# Side-chain swaps in a nanobody against CheD

The starting design was a nanobody that sat against the probable chemoreceptor glutamine deamidase CheD, from Pseudomonadota. Its CDR3 lay across the target's strands and neighbouring loops, its CDR2 met a helix and nearby loops, and its framework added contacts alongside. All the structures and binding effects here were computed, and none was measured.

Target sequence: MIRPLHPVEIFLQPGDHYFADRDTRIRTVLGSCVSMTFWHPQLLVGGMCHYMLPERGGERREGDWPAPDGRYADEAIALLMKKMDAVGASHKEYQVKLFGGGNMFPETNKNMNVMSQVGSRNVQAARRLAKQHGFTCVAEHLGDIGHRNVIFEVWSGEVWVKHTNVVSIAGLEPLNRRLG

Starting nanobody: QVQLQESGGGLVQAGGSLRLSCTTSGFTGTLIMMSWFRQAPGEEREFVGAIMVFGGDTYYADSVKGRFTISRDNAKNTFYLQMNSLKTEDTAVYYCAALFYGRLPDGDGVYYMYWGQGTQVTVSS

A model of the two together, with the target as the first chain:
């Protein structure tokens, strides 16, 4: 696929989603949050989300229908599927990739395995929802420690990942040494 | 500039209760999570618990589960650690730590952690 001369640049904040054509690349950064990319290899269209929780807490009441909120996995995917439906291709024709779900704390801290649950719930939601809606997941870069900067190139379907540790702010350096 | 200020530490008898506060101010990025850690002399820092700002889910170390509760007062931009049924093993310096999300000038995103200066909790037998 040919890279456009002047790509449209989209950055997703937590809770954002975007659906685009071959002129676009979409990027985000992920801690324990998850991004799913959806790419159609023939139409060269695709979308990306950045959700923070699997689903809303509590129940929805009759007659209480808030606008969809992309901070929830099920709602973010629904927003993207609405865009896919407007294109008219089957969901089965999209390639899905999963990113994120990291643990934001260094392993050297006692009891840090508890914090892996934050990321793992979001990862499990991505896998469950992809299966539920008939999507084919073709690649993953999930879990582990640190955050991920992710770039999705809609013209090729390629996703670039930079995986690094969380940056500690200077006023905390003496504390970190004593902990180590 | 983010400022984290812990308060509420002190001396308490075993079986007693204490509430720590962490007040945040001056932040311009997105606050993702507030957490509490503790460190006793000669020991490694220990995760105590955390609250996810969006959604309000809480997580606790096994050693404090059922005794400690993290909560947030959105109106006062303050986070609390309620410590009940305190044991001598809970003696430590307690720190709050805030996880933020922001953008670097080159366009990359970054997650970064601010730490408070700590407050001493001493549980006497």
């Amino acid at each position: 696929m040919i890279r456009p001369l002047h790509p449209v640049e989209i950055f997703l904040q937590p809770g954002d989603h975007y659906f685009a054509d071959r002129d676009t690349r979409i990027r985000t950064v992920l801690g324990s949050c998850v991004s799913m990319t959806f790419w159609h290899p023939q139409l060269l269209v695709g979308g990306m989300c950045h959700y923070m929780l699997p689903e809303r807490g509590g129940e929805r009441r009759e007659g209480d229908w808030p606008a969809p909120d992309g901070r929830y996995a099920d709602e973010a995917i629904a927003l993207l599927m609405k865009k896919m439906d407007a294109v008219g291709a089957s969901h089965k024709e999209y390639q899905v990739k999963l990113f994120g779900g990291g643990n934001m704390f260094p392993e050297t801290n006692k009891n840090m395995n508890v914090m892996s649950q934050v990321g793992s719930r979001n990862v499990q939601a991505a896998r469950r929802l992809a299966k539920q809606h008939g999507f084919t997941c073709v690649a993953e870069h999930l879990g582990d420690i640190g955050h991920r900067n992710v770039i999705f190139e809609v013209w090729s379907g390629e996703v670039w990942v930079k995986h690094t540790n969380v940056v500690s702010i200077a006023g905390l350096e003496p504390l970190n040494r004593r902990l180590g | 500039q983010v400022q984290l200020q812990e308060s509420g530490g002190g001396l308490v008898q075993a079986g007693g209760s204490l509430r720590l506060s962490c007040t945040t101010s001056g932040f311009t990025g997105t606050l993702i999570m507030m957490s509490w850690f503790r460190q006793a002399p000669g020991e490694e820092r220990e995760f105590v618990g955390a609250i996810m700002v969006f959604g309000g889910d809480t997580y606790y170390a096994d050693s404090v589960k059922g005794r400690f509760t993290i909560s947030r007062d959105n109106a006062k931009n303050t986070f609390y650690l309620q410590m009940n049924s305190l044991k001598t093993e809970d003696t430590a310096v307690y720190y709050c730590a805030a996880l933020f999300y922001g953008r670097l000038p080159d366009g990359d995103g970054v997650y970064y952690m601010y730490w408070g200066q700590g407050t001493q909790v001493t549980v006497s037998s």

Numbering is sequential along each chain and follows no antibody scheme. Each round made one swap in the working design, the best one so far.

## Round 1: Y101L

We begin in CDR3, where leucine replaced Tyr101, a ring resting on the target's Phe11, Pro14 and Val29. Predicted binding was weaker, and the swap was dropped. No reliable pose emerged, but leucine may have been too small to cover this nonpolar patch.

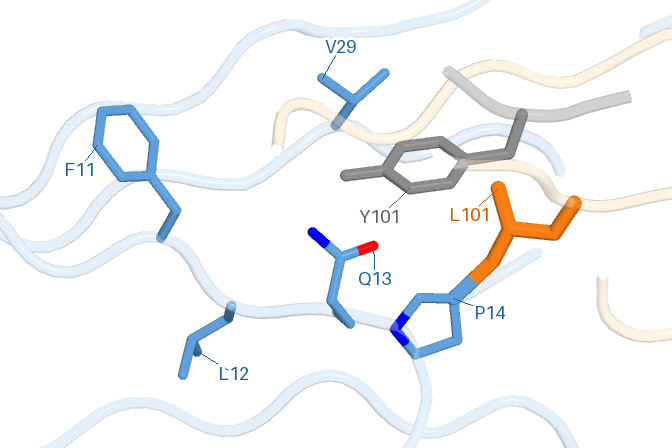
Y101L near target Phe11, Pro14 and Val29, with the old side chain gray, the new one orange and target residues blue. Throughout, dashed lines are the polar contacts of just the one model drawn; the description keeps to bonds found in a majority of the models.

## Round 2: F54L

In CDR2, Phe54 nestled against the target's Met52, Leu53, Arg71 and Tyr72. With leucine there, predicted affinity decreased, so phenylalanine stayed. The complex could not be modelled with confidence, though the loss of a flat ring is a plausible cause.

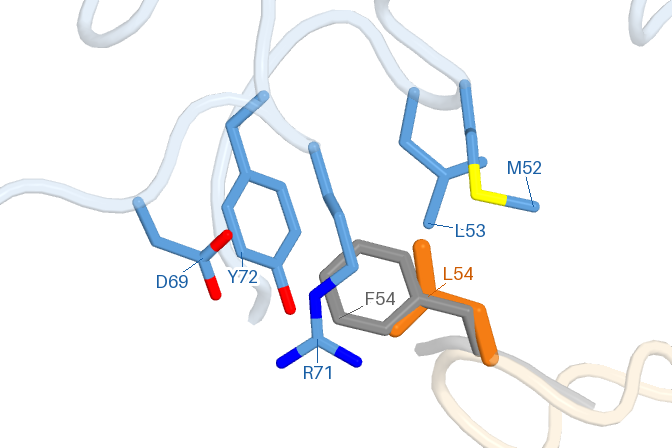
F54L beside target Met52, Leu53, Arg71 and Tyr72.

## Round 3: Y112L

Tyr112 in CDR3, lying on the target's Val167 and Ile169, became leucine. This variant was predicted to bind worse and was set aside. Its placement was uncertain, but being hydrophobic was apparently not enough here.

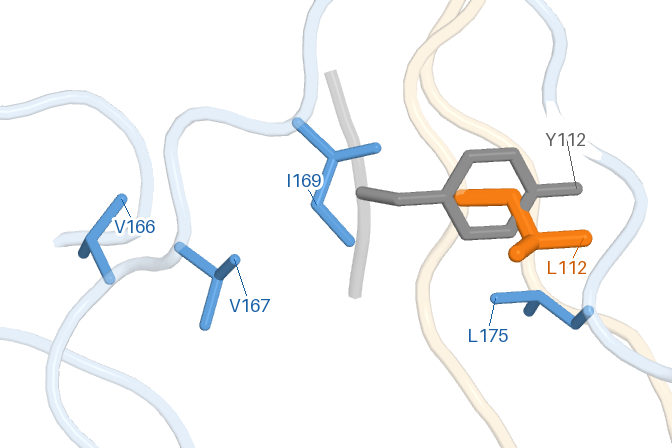
Y112L with target Val167 and Ile169.

## Round 4: Y59L

Leucine next replaced CDR2's Tyr59, which leaned on Met115 and Val118 of the target helix and hydrogen-bonded to its Arg121. Predicted binding was reduced, and tyrosine remained. There was no dependable pose to inspect, though leucine lacks both the ring and the hydroxyl, and either could matter.

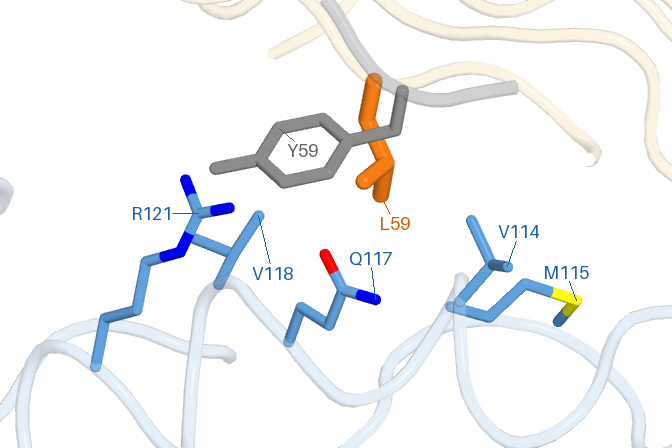
Y59L near target Met115, Val118 and Arg121.

## Round 5: Y59V

The same tyrosine, with the same helix contacts, was changed to valine. Predicted affinity fell, and the swap was discarded. The pose was again unresolved; presumably valine shared leucine's shortcomings.

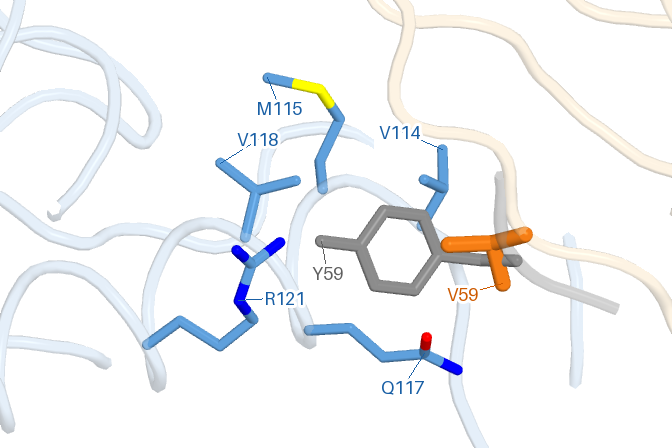
Y59V near target Met115, Val118 and Arg121.

## Round 6: D57W

Asp57 in CDR2 only grazed the target's Leu53 and Arg121, and tryptophan took its place. Predicted binding weakened, so aspartate stayed. Without a trustworthy pose, we can only suspect crowding, or the loss of a negative charge near that arginine.

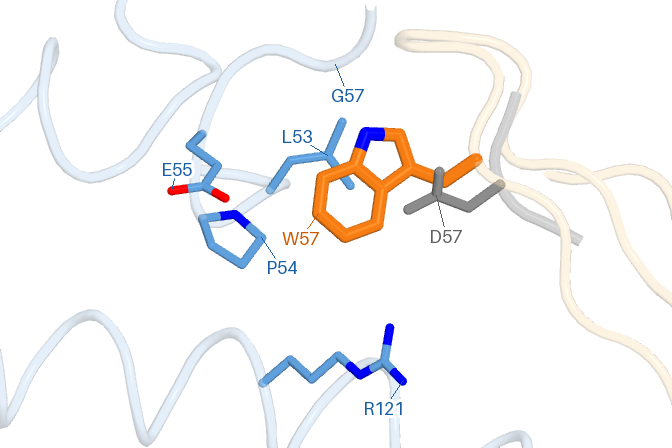
D57W beside target Leu53 and Arg121.

## Round 7: R103A

CDR3's Arg103, which lay against the target's Phe11, was trimmed to alanine. The result was predicted to bind worse and was not kept. Its contacts could not be established, but a methyl group probably could not reach that ring.

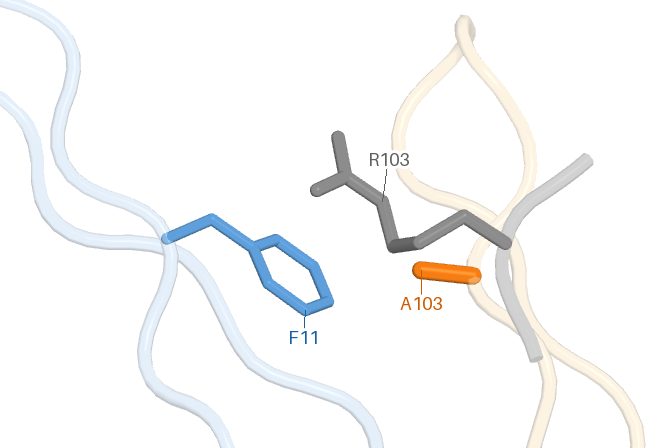
R103A with target Phe11.

## Round 8: F54V

Back in CDR2, valine replaced Phe54 among the target's Met52, Leu53, Arg71 and Tyr72. Predicted affinity decreased, leaving the starting design in place. No convincing pose was found; like leucine, valine may have underfilled the site.

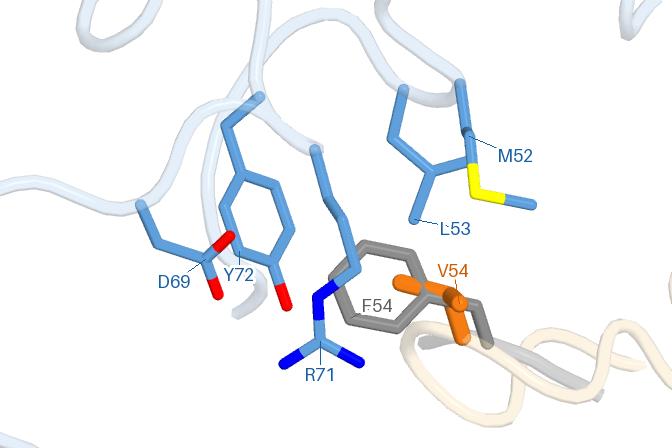
F54V beside target Met52, Leu53, Arg71 and Tyr72.

## Round 9: Y112V

Valine was then tried for the binder's Tyr112, over the target's Val167 and Ile169. Predicted binding was stronger, and this became the working design. Val112 touched target Ile169 and Leu175. Elsewhere, binder Tyr101 reached target His50 and binder Trp115 hydrogen-bonded to target Ser168, while binder Glu44 left target Lys110. Valine favors an extended backbone more than leucine does, which may suit a segment paired with a target strand.

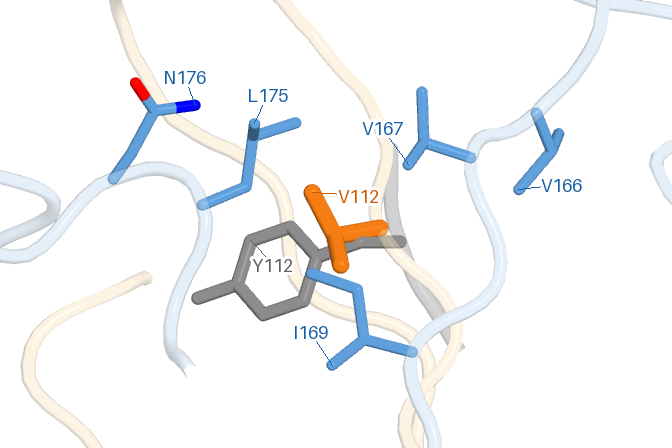
Y112V with target Val167, Ile169 and Leu175.

## Round 10: Y101W

The binder's Tyr101 now touched the target's Phe11, Gln13, Pro14, Val29 and His50, and hydrogen-bonded to its Leu12 backbone. With tryptophan there, predicted affinity increased, and the swap was carried forward. Trp101 kept those partners except His50 and Leu12, and binder Trp115 lost its bond to target Ser168. A broader ring may have covered the patch well enough to outweigh these losses, consistent with leucine's result.

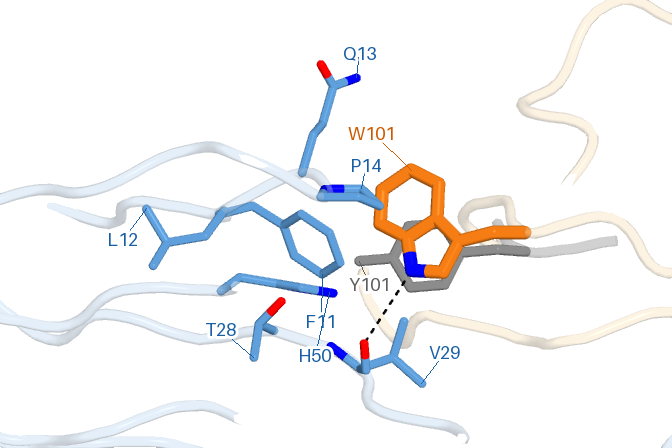
Y101W against target Phe11, Gln13, Pro14 and Val29.

## Round 11: G102L

Gly102 in CDR3 had no lasting contact with the target and was swapped for leucine. Predicted binding was reduced, so glycine stayed. Leucine found no steady partner either, and the pose shifted. Binder Trp101 and Arg103 gained interactions with target Gln13, and Arg103 left target Phe11. Binder Asp108 moved onto that ring, losing its contact with target Asn149 and its salt bridge to target Lys162. Glycine may allow a loop shape that positions these neighbours.

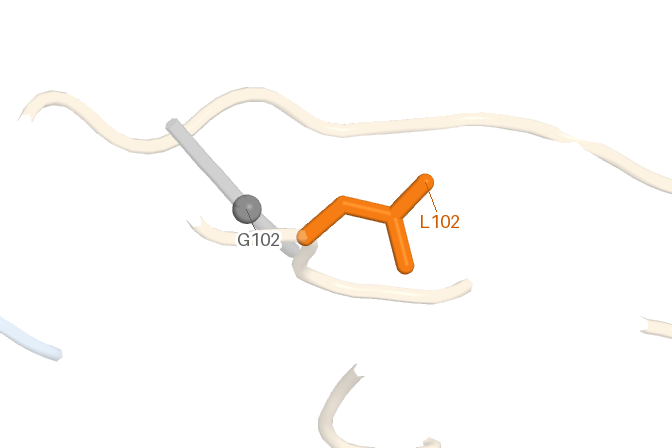
G102L, with no target residue near enough to draw.

## Round 12: V112E

Glutamate replaced the binder's Val112, which rested on target Ile169. Predicted affinity dropped, and valine was retained. Glu112 made no persistent target contact, perhaps because a charged side chain prefers water to this nonpolar surface.

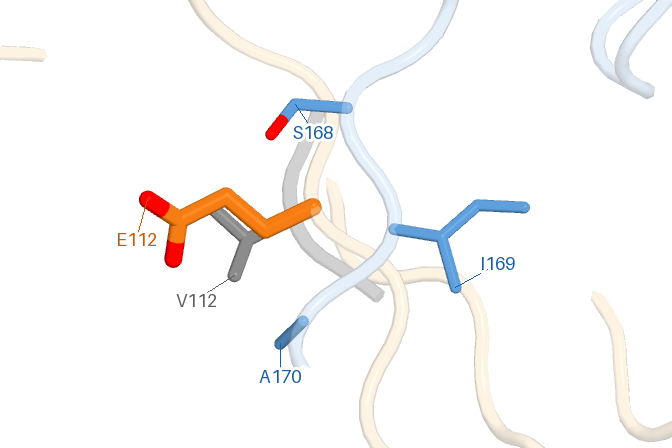
V112E near target Ser168, Ile169 and Ala170.

## Round 13: F54W

The binder's Phe54, still against target Met52, Leu53, Arg71 and Tyr72, was enlarged to tryptophan. Predicted binding was far weaker, and the swap was rejected. The nanobody could not be placed reliably. Taken with leucine and valine, this suggests a site closely fitted to phenylalanine.

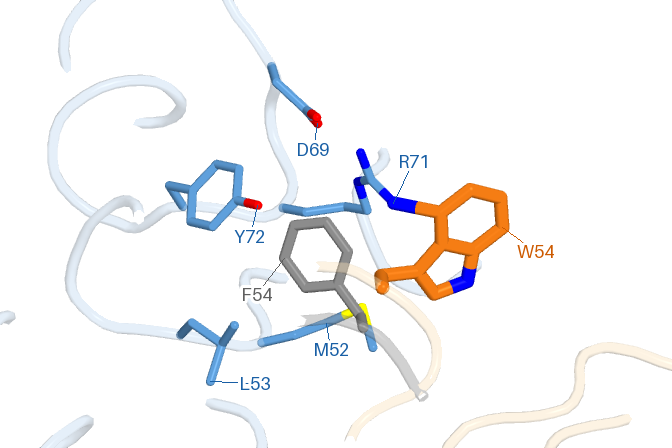
F54W beside target Met52, Leu53, Arg71 and Tyr72.

## Round 14: Y111T

CDR3's Tyr111 sat among the target's Val29, Leu30, Gly31, Met104 and His147, hydrogen-bonding to the Gly31 backbone. With threonine instead, the nanobody was predicted to bind worse, so tyrosine remained. Thr111 touched and hydrogen-bonded to His147 alone. Binder Trp101 gained target Leu12 and His50, but binder Asp108 and Val112 lost target Asn149 and Ile169, respectively. The short side chain probably left much of the pocket empty.

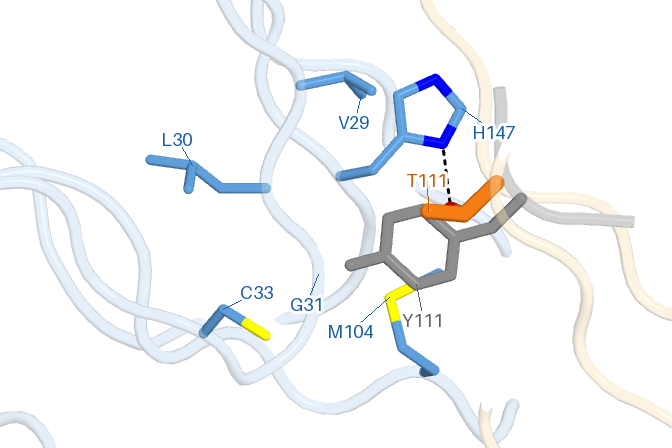
Y111T among target Val29, Leu30, Gly31, Met104 and His147.

## Round 15: I32D

In CDR1, Ile32 just brushed the target's Met52, and it became aspartate. Predicted affinity increased greatly, making this the working design. Asp32 also only brushed that methionine. Binder Phe47 gained a backbone hydrogen bond with target Lys110, while binder Met33 lost touch with target Met115. These contacts do not explain so large a gain.

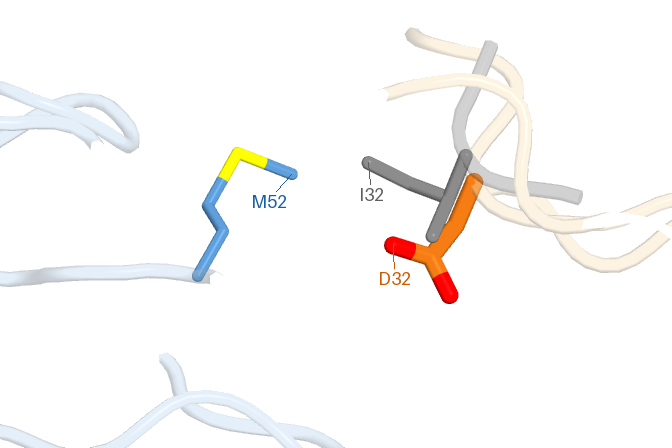
I32D with target Met52.

## Round 16: V112Y

The binder's Val112, now on target Val167 and Ile169, was returned to tyrosine. Predicted binding was essentially unchanged, and valine stayed. Tyr112 made only glancing contact with Val167. Valine's earlier advantage may therefore have depended on the surrounding sequence, which had since changed.

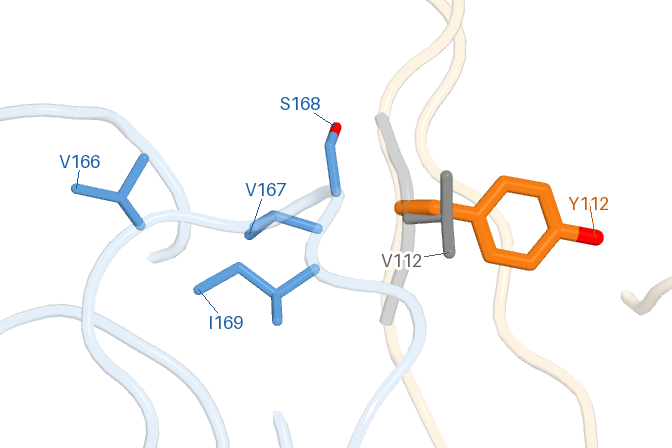
V112Y near target Val167 and Ile169.

## The design with I32D, Y101W and Y112V

The best design overall carried these three swaps. It was predicted to bind far better than the start, with a confidently modelled interface.

Final nanobody: QVQLQESGGGLVQAGGSLRLSCTTSGFTGTLDMMSWFRQAPGEEREFVGAIMVFGGDTYYADSVKGRFTISRDNAKNTFYLQMNSLKTEDTAVYYCAALFWGRLPDGDGVYVMYWGQGTQVTVSS

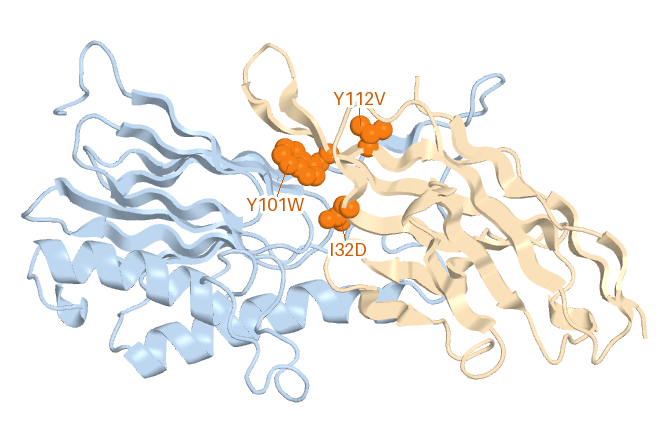
The whole final complex, target pale blue and binder pale orange, with the side chains changed by I32D, Y101W and Y112V as orange spheres.

So what does CheD want from a binder? The predictions favor aromatic side chains matched to each site: tryptophan at binder position 101 over target Phe11, Pro14 and Val29, phenylalanine at 54 beside target Tyr72, tyrosine at 59 along the helix, and tyrosine at 111 reaching the target's Gly31 backbone. In the final model, binder residues 111, 113 and 115 also paired their backbones with target Val167 and Ile169, while framework Phe37 and Phe47, neither of them varied, covered target Phe105.

Around that core, the predictions favor the binder's Asp32 strongly, along with keeping its Asp57, Gly102 and Arg103, and they accept valine or tyrosine at 112. They argue against trading the rings at 54, 59, 101 or 111 for smaller nonaromatic side chains, adding bulk at 54, 57 or 102, and placing leucine or glutamate at 112.